Scientist: The target is a DUF4192 family protein from Microbacteriaceae: MKPPHYDPDQMLPLSTPERIEGRVLSLVGRATRREIWFLFVNHRDAQLPIILPLQDHPSFPAPGDPERFTRMLSHVGEATDAAGVIVVIERYADHMLAPSDLAWASTLHAAAAASSLILRGVLLSHARGVRWVAPDDYLFPVGGATA

The starting minibinder is: DEVRKLLYFLEKVLEFYRDFTKGGSEKSDEEKERIKKKLKKFIEELPKIETEEEAEEWLRKVSKFIIII

Predicted complex (target, then binder):
Amino acid sequence: MKPPHYDPDQMLPLSTPERIEGRVLSLVGRATRREIWFLFVNHRDAQLPIILPLQDHPSFPAPGDPERFTRMLSHVGEATDAAGVIVVIERYADHMLAPSDLAWASTLHAAAAASSLILRGVLLSHARGVRWVAPDDYLFPVGGATA
Amino acid sequence: DEVRKLLYFLEKVLEFYRDFTKGGSEKSDEEKERIKKKLKKFIEELPKIETEEEAEEWLRKVSKFIIII
């Protein structure tokens, strides 16, 4: 039997979508600001103690951002035990995805794919909670309605 | 030691934030320069940290960019 002061993030791997969502809700919660968060997990899906907030990012990524974030994510993978990254877009608005959310998710997806880290997923922290941003949302906006 | 290894990692992360502020931030040019100078100062302070107390104070100062939980 273990005493009550466990760190649940080090003891409960973030190996399912439900656990990732629950952890993001616990750490970031409902949006109170405009920020992008980077969370990292090791090869056993245990969260690393390092969180990188990105404040004051533009509404849309700049042309150099894919390479810039690829380098940052690769440095994290080289300097720590990180094997995966979770991206949280925090924006104080409703749960609907804006074009800016999709652009950032798409760019960070590409950056992670070019890095040594596996993107575990993208979440939106909005005024009422946290939701997933699936690849179909940012790779094929509006479900292919124009196809 | 353990602190020095962490400080090398932190330097690379702060260099990323300097590069991002230069190229991507929505802030005015004046605010960008203020942020870039602050990040440069944090990077310059890193090799001067020699105690756990100094490291903790430095981490409190940079918490808008890097959070250790």

Colleague: Every structure and effect here comes from computation, and none is confirmed by experiment.

Scientist: Assume Lys5Arg/Val13Met are introduced into the binder. Is binding predicted to drop?

Colleague: No, it's predicted to rise. Both sit in the binder's first helix. Lys5 has no stable contact, whereas arginine hydrogen-bonds to the backbone of target Glu78 and Thr80 and forms a salt bridge with Asp81. Val13 touches only target Leu52; the longer methionine also reaches Met72 and Val76. Binder Tyr8 gains a hydrogen bond to target Glu78 too. Either replacement could be responsible, and both carry forward.

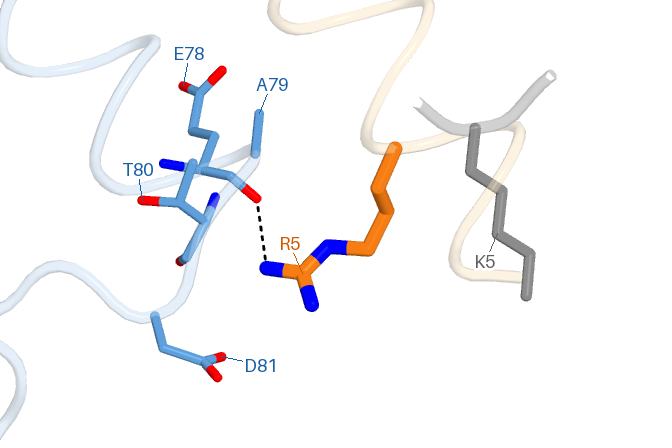
Lys5Arg by target Glu78, Thr80 and Asp81, with the old side chain gray, the new orange and target residues blue. Only one of the repeated predictions is pictured each time, with dashes for its possible hydrogen bonds; the text follows the consensus of the predictions, so the two can differ.

Scientist: Is it true that Lys64Ile/Ile66Val would leave predicted binding unaffected?

Colleague: No, it would drop sharply against the best design so far. Lys64, in the third helix, grazes target Pro53 and Gln55, while isoleucine finds no lasting partner. In the following loop, valine still touches target Leu52, as Ile66 does. Binder Tyr8 loses its hydrogen bonds to target His75 and Glu78, so the pair may shift the fit more widely.

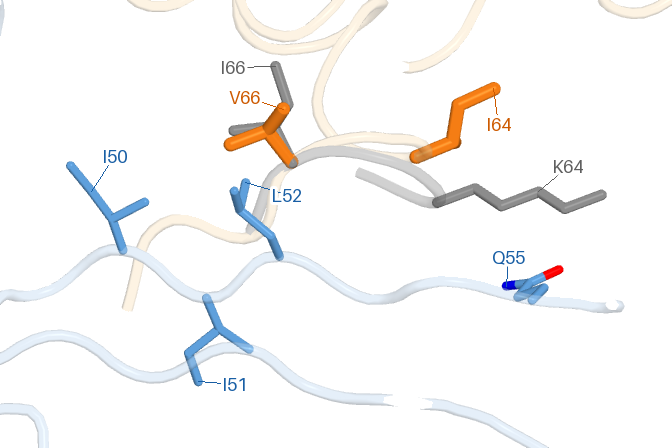
Lys64Ile/Ile66Val near target Leu52 and Gln55.

Scientist: Say whether Phe16Asp/Glu26Arg is expected to hurt or help binding.

Colleague: It hurts badly, leaving no reliable model of the complex. Phe16, in the first helix, nestles among target Leu54, Arg68, Phe69 and Met72, and the loop residue Glu26 rests on target Pro58. Burying a charged aspartate in that largely oily site is probably costly, though the arginine may contribute.

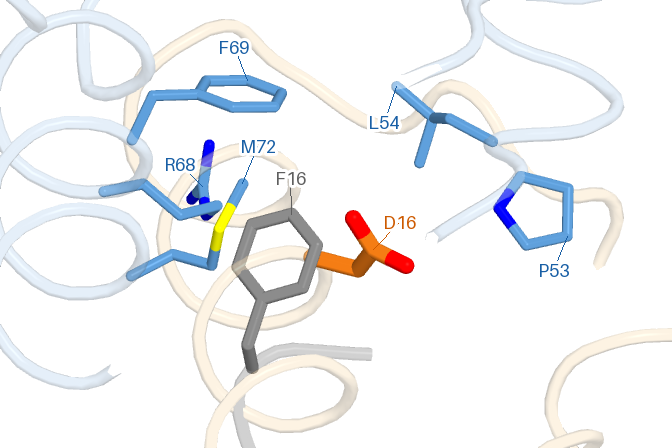
Phe16Asp overlaid on the earlier pose, by target Leu54, Phe69 and Met72.

Scientist: Suppose we introduce Lys27Arg/Ile69Leu. Does predicted binding fall?

Colleague: Yes, it falls. Arginine keeps the loop's salt bridge to target Asp56. At the binder's tip, leucine keeps isoleucine's packing against target Tyr6, Pro49 and Ile51, and its backbone bond to Pro49. Binder Asp19 stops packing against target Arg68, but the contacts offer little explanation otherwise.

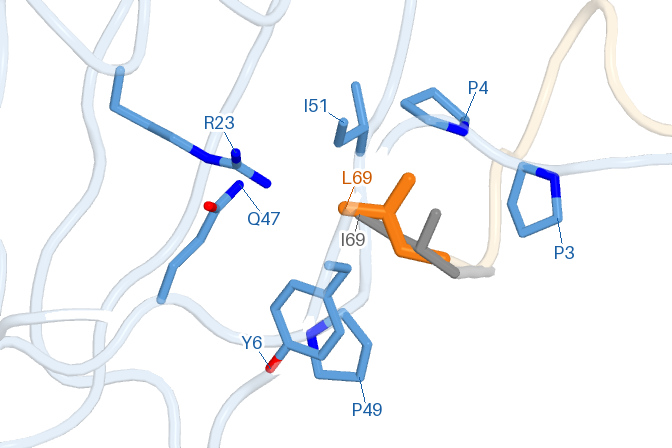
Ile69Leu beside target Tyr6, Pro49 and Ile51.

Scientist: Would Met13Ile/Tyr17Phe leave predicted binding unchanged?

Colleague: No, it would drop steeply. Isoleucine touches target Leu52 and Met72 but misses Val76. Phenylalanine still lies on target Pro53 and Leu54, but lacks the hydroxyl that bonds Tyr17 to the Pro53 backbone. Binder Arg5 and Tyr8 also lose hydrogen bonds. Some extra packing by the binder's tail apparently cannot compensate.

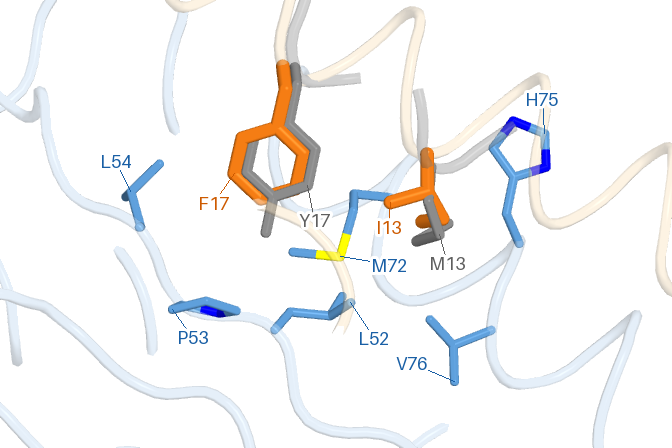
Met13Ile/Tyr17Phe with target Leu52, Pro53, Met72 and Val76.

Scientist: Does Asp19Phe/Glu26Ile hurt or help in the predictions?

Colleague: It hurts greatly, and the binder's placement becomes uncertain. Asp19, in the first helix, forms salt bridges with target Arg68 and Arg71, which phenylalanine cannot do. That is a plausible cause, but Glu26, against target Pro58, loses its charge at the same time.

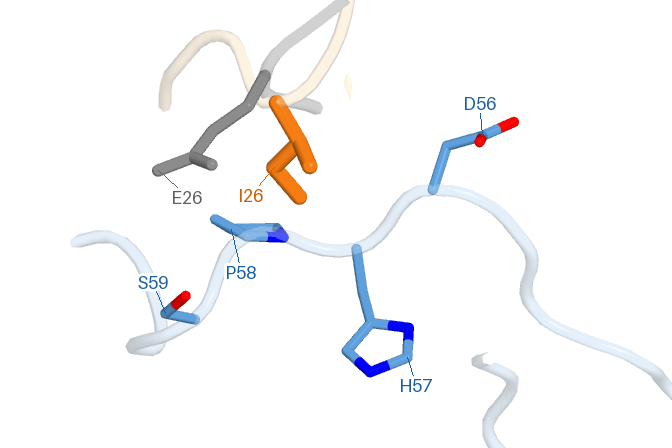
Glu26Ile overlaid on the earlier pose, near target Asp56 and Pro58.

Scientist: Assume Glu26Thr/Lys64Leu go in. Is binding predicted to drop?

Colleague: Yes, by a lot. Threonine keeps the contact with target Pro58 and adds hydrogen bonds to the Asp56 backbone, but leucine loses Lys64's light touch on target Pro53 and Gln55. Binder Tyr8 also lets go of target His75, and Asp19 packs no longer on target Arg68. New hydrogen bonds don't guarantee a better design.

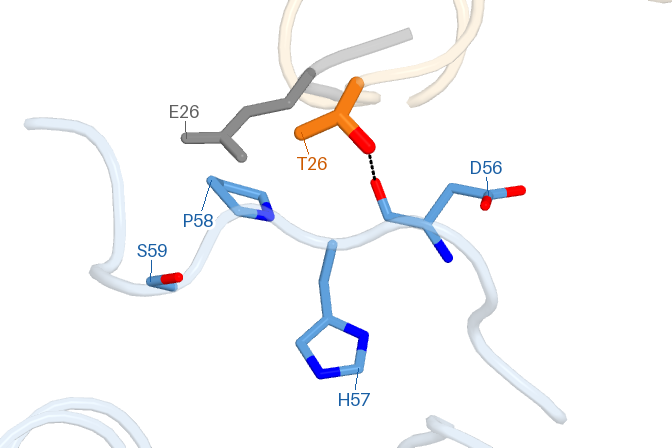
Glu26Thr beside target Asp56 and Pro58.

Scientist: Is it true that Lys64Arg/Phe65Trp would leave predicted binding unaffected?

Colleague: No, it would rise. Where lysine only grazes the target, arginine packs against Gln55, hydrogen-bonds to it and forms a salt bridge with Asp56. Its broad, charged tip suits that polar loop. Tryptophan, like Phe65, merely brushes target Ile51, Leu52 and Pro53. The contacts point to arginine, though neither replacement appears alone. Both join the best design so far.

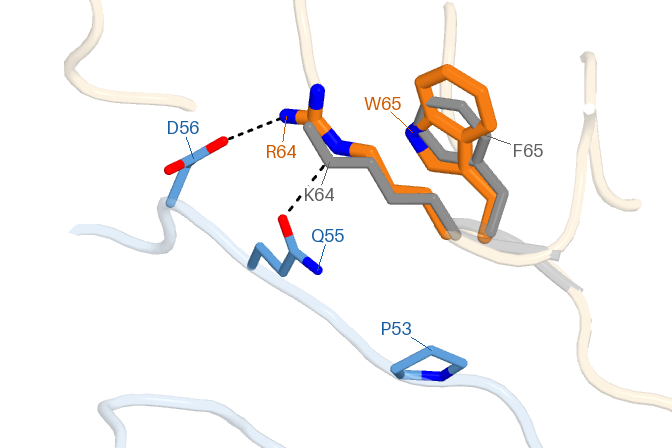
Lys64Arg/Phe65Trp near target Pro53, Gln55 and Asp56.

Scientist: Say whether Tyr8Phe/Lys27Leu hurts or helps modelled binding.

Colleague: It hurts severely, with no dependable bound arrangement. Phenylalanine lacks the hydroxyl that lets Tyr8, in the first helix, bond to target His75 and Glu78. Leucine cannot reproduce Lys27's salt bridge with target Asp56. Losing polar anchors at both ends of the helix probably explains it.

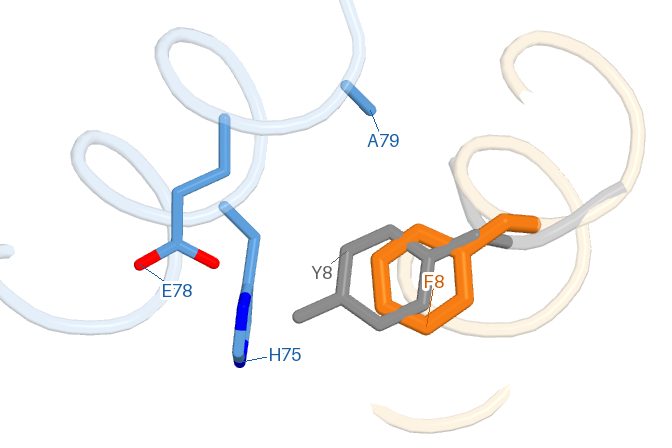
Tyr8Phe by target His75, Glu78 and Ala79.

Scientist: With Ser25Thr/Ile66Ala, is binding predicted to weaken?

Colleague: Yes, greatly, and the model cannot place the binder with confidence. Ser25, in the loop, only skims target Asp56 and Pro58, whereas Ile66 leans on target Leu52. Alanine may be too small to cover that leucine. The Ile66Val mutant also fares badly, but both include a second replacement.

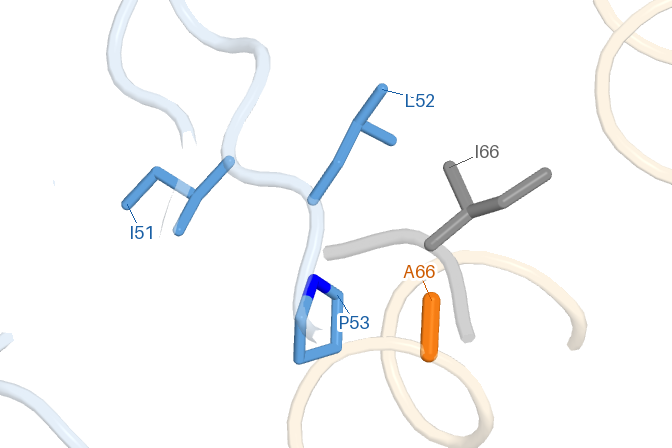
Ile66Ala near target Ile51, Leu52 and Pro53.

Scientist: Would predicted binding be unaffected by Phe16Tyr/Glu26Lys?

Colleague: No, it would plunge, with no trustworthy complex. Tyrosine brings a hydroxyl into Phe16's site by target Leu54, Phe69 and Met72, where there may be no room or partner for it. Lysine reverses the charge beside target Pro58. Every mutant that alters Glu26 fares badly, so I can't blame position 16 alone.

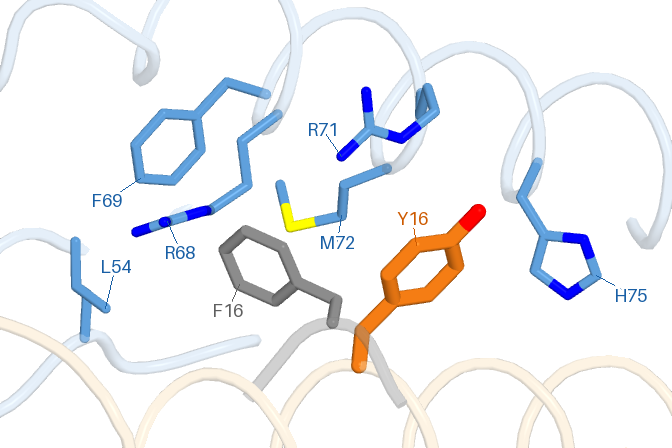
Phe16Tyr among target Leu54, Arg68, Phe69 and Met72.

Scientist: Is Phe9Tyr/Lys27Glu expected to hurt or help?

Colleague: It hurts. Phe9, in the first helix, packs against target Ile50, Val76, Ala79 and Thr80, and the more polar tyrosine loses Val76. Glutamate replaces Lys27's salt bridge with a negative charge close to target Asp56, which probably repels it.

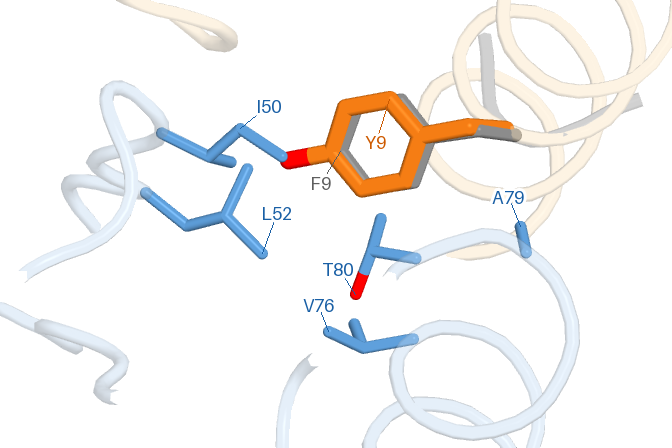
Phe9Tyr with target Ile50, Val76, Ala79 and Thr80.

Scientist: Assume Met13Val/Ile67Leu are introduced. Does predicted binding drop?

Colleague: Yes, sharply. Going back to valine keeps target Leu52 but gives up Met72 and Val76. In the tail, Ile67 bonds backbone to backbone with target Ile51 and packs on Ile51 and Pro53; leucine hardly reaches them. Isoleucine's branching favors an extended backbone, which may matter here. Binder Tyr8 also loses target Glu78 and Ala79.

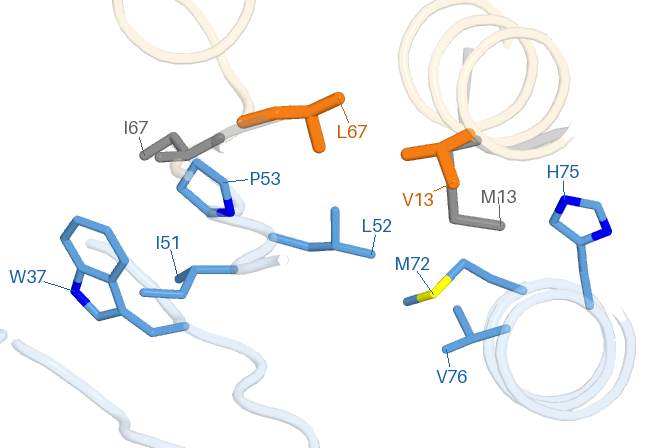
Met13Val/Ile67Leu near target Ile51, Leu52, Pro53 and Met72.

Scientist: Is it true that Phe20Tyr/Glu52Pro would leave predicted binding unaffected?

Colleague: Yes, essentially unaffected, so neither is kept. Tyrosine retains Phe20's packing on target Leu54 and Phe69, though it loses His57 and Arg68, and binder Phe16 slips off target Leu54. Binder position 52, in the third helix, has no stable target contact with either residue. Perhaps keeping an aromatic ring at position 20 is enough.

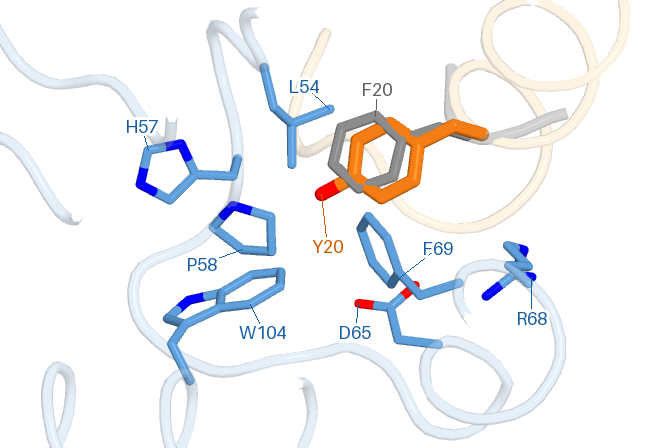
Phe20Tyr by target Leu54, His57, Arg68 and Phe69.

Scientist: Say whether Arg64Asn/Ile69Arg hurts or helps predicted binding.

Colleague: It hurts a great deal. Asparagine makes a backbone hydrogen bond with target Gln55 but loses the salt bridge to Asp56. Arginine at 69 keeps the backbone bond to target Pro49, yet gives up isoleucine's packing and approaches target Arg23, a likely repulsion. Binder Asp19 loses its salt bridges as well.

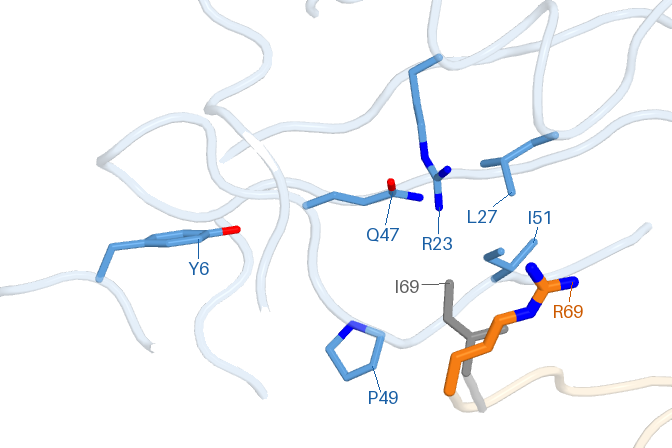
Ile69Arg near target Tyr6, Arg23, Pro49 and Ile51.

Scientist: If Phe20Leu/Trp65Met are introduced, is binding predicted to drop?

Colleague: Yes, heavily, and no convincing complex emerges. Leucine may fail to fill the space that an aromatic ring occupies by target Leu54 and Phe69. Trp65 has only glancing contact with the target, but could support the binder's own fold, so methionine may share the blame.

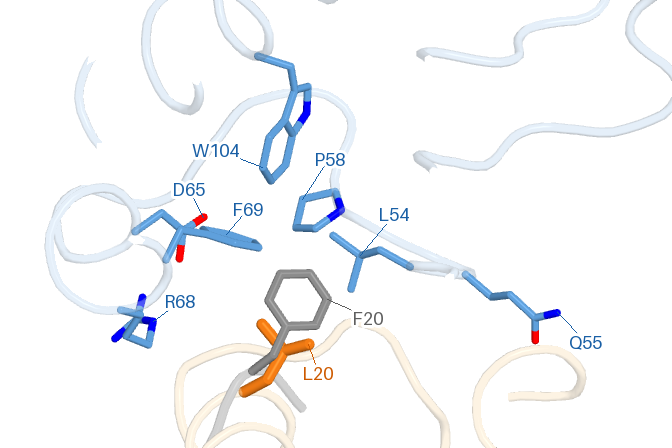
Phe20Leu beside target Leu54, Arg68 and Phe69.

Scientist: Would Arg5Gln/Ile69Asn leave predicted binding as it is?

Colleague: No, it would fall a long way, with the binding position left unclear. Glutamine is shorter than Arg5 and cannot form its salt bridge to target Asp81. Asparagine puts a polar group where Ile69 covers target Tyr6, Pro49 and Ile51. Either could loosen the fit.

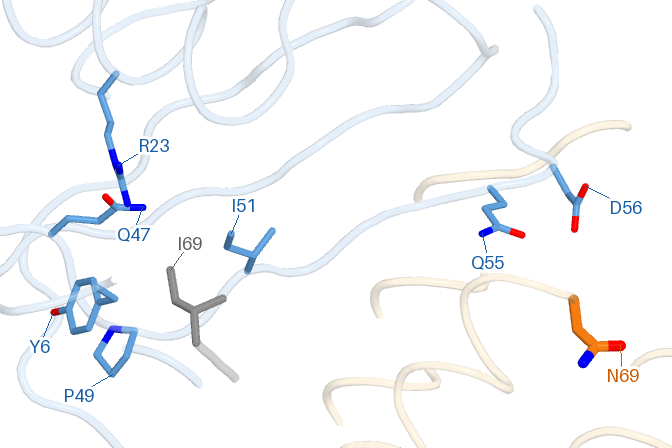
Ile69Asn overlaid on the earlier pose, by target Tyr6, Pro49 and Ile51.

Scientist: Which design comes out best overall?

Colleague: The one carrying Lys5Arg/Val13Met/Lys64Arg/Phe65Trp, with a confidently modelled interface and far better predicted binding than the start: DEVRRLLYFLEKMLEFYRDFTKGGSEKSDEEKERIKKKLKKFIEELPKIETEEEAEEWLRKVSRWIIII

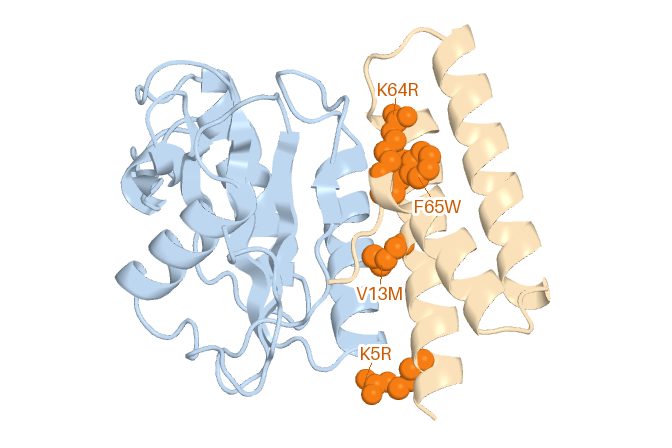
The final complex, with the target pale blue, the binder pale orange and the changed side chains as orange spheres.

Scientist: So what does this target want from a binder?

Colleague: The replacements come in pairs, so single preferences are inferred. The predictions favor a hydrophobic face on the binder's first helix: phenylalanine at 9 and 16, a long methionine at 13 and an aromatic ring at 20, covering target Ile50, Leu52, Leu54, Phe69, Met72 and Val76. Tyrosines at binder positions 8 and 17 add hydrogen bonds, and isoleucines at 66, 67 and 69 hold the tail along target Pro49 to Pro53.

Around that core, they favor complementary charges: binder Arg5 for target Asp81, Asp19 for target Arg68 and Arg71, and Lys27 and Arg64 for target Asp56. Binder Glu26 is safest left alone. They disfavor shrinking the hydrophobic anchors, polar groups at binder positions 9, 16 or 69, removing the tyrosine hydroxyls, and placing like charges beside target Asp56 or Arg23.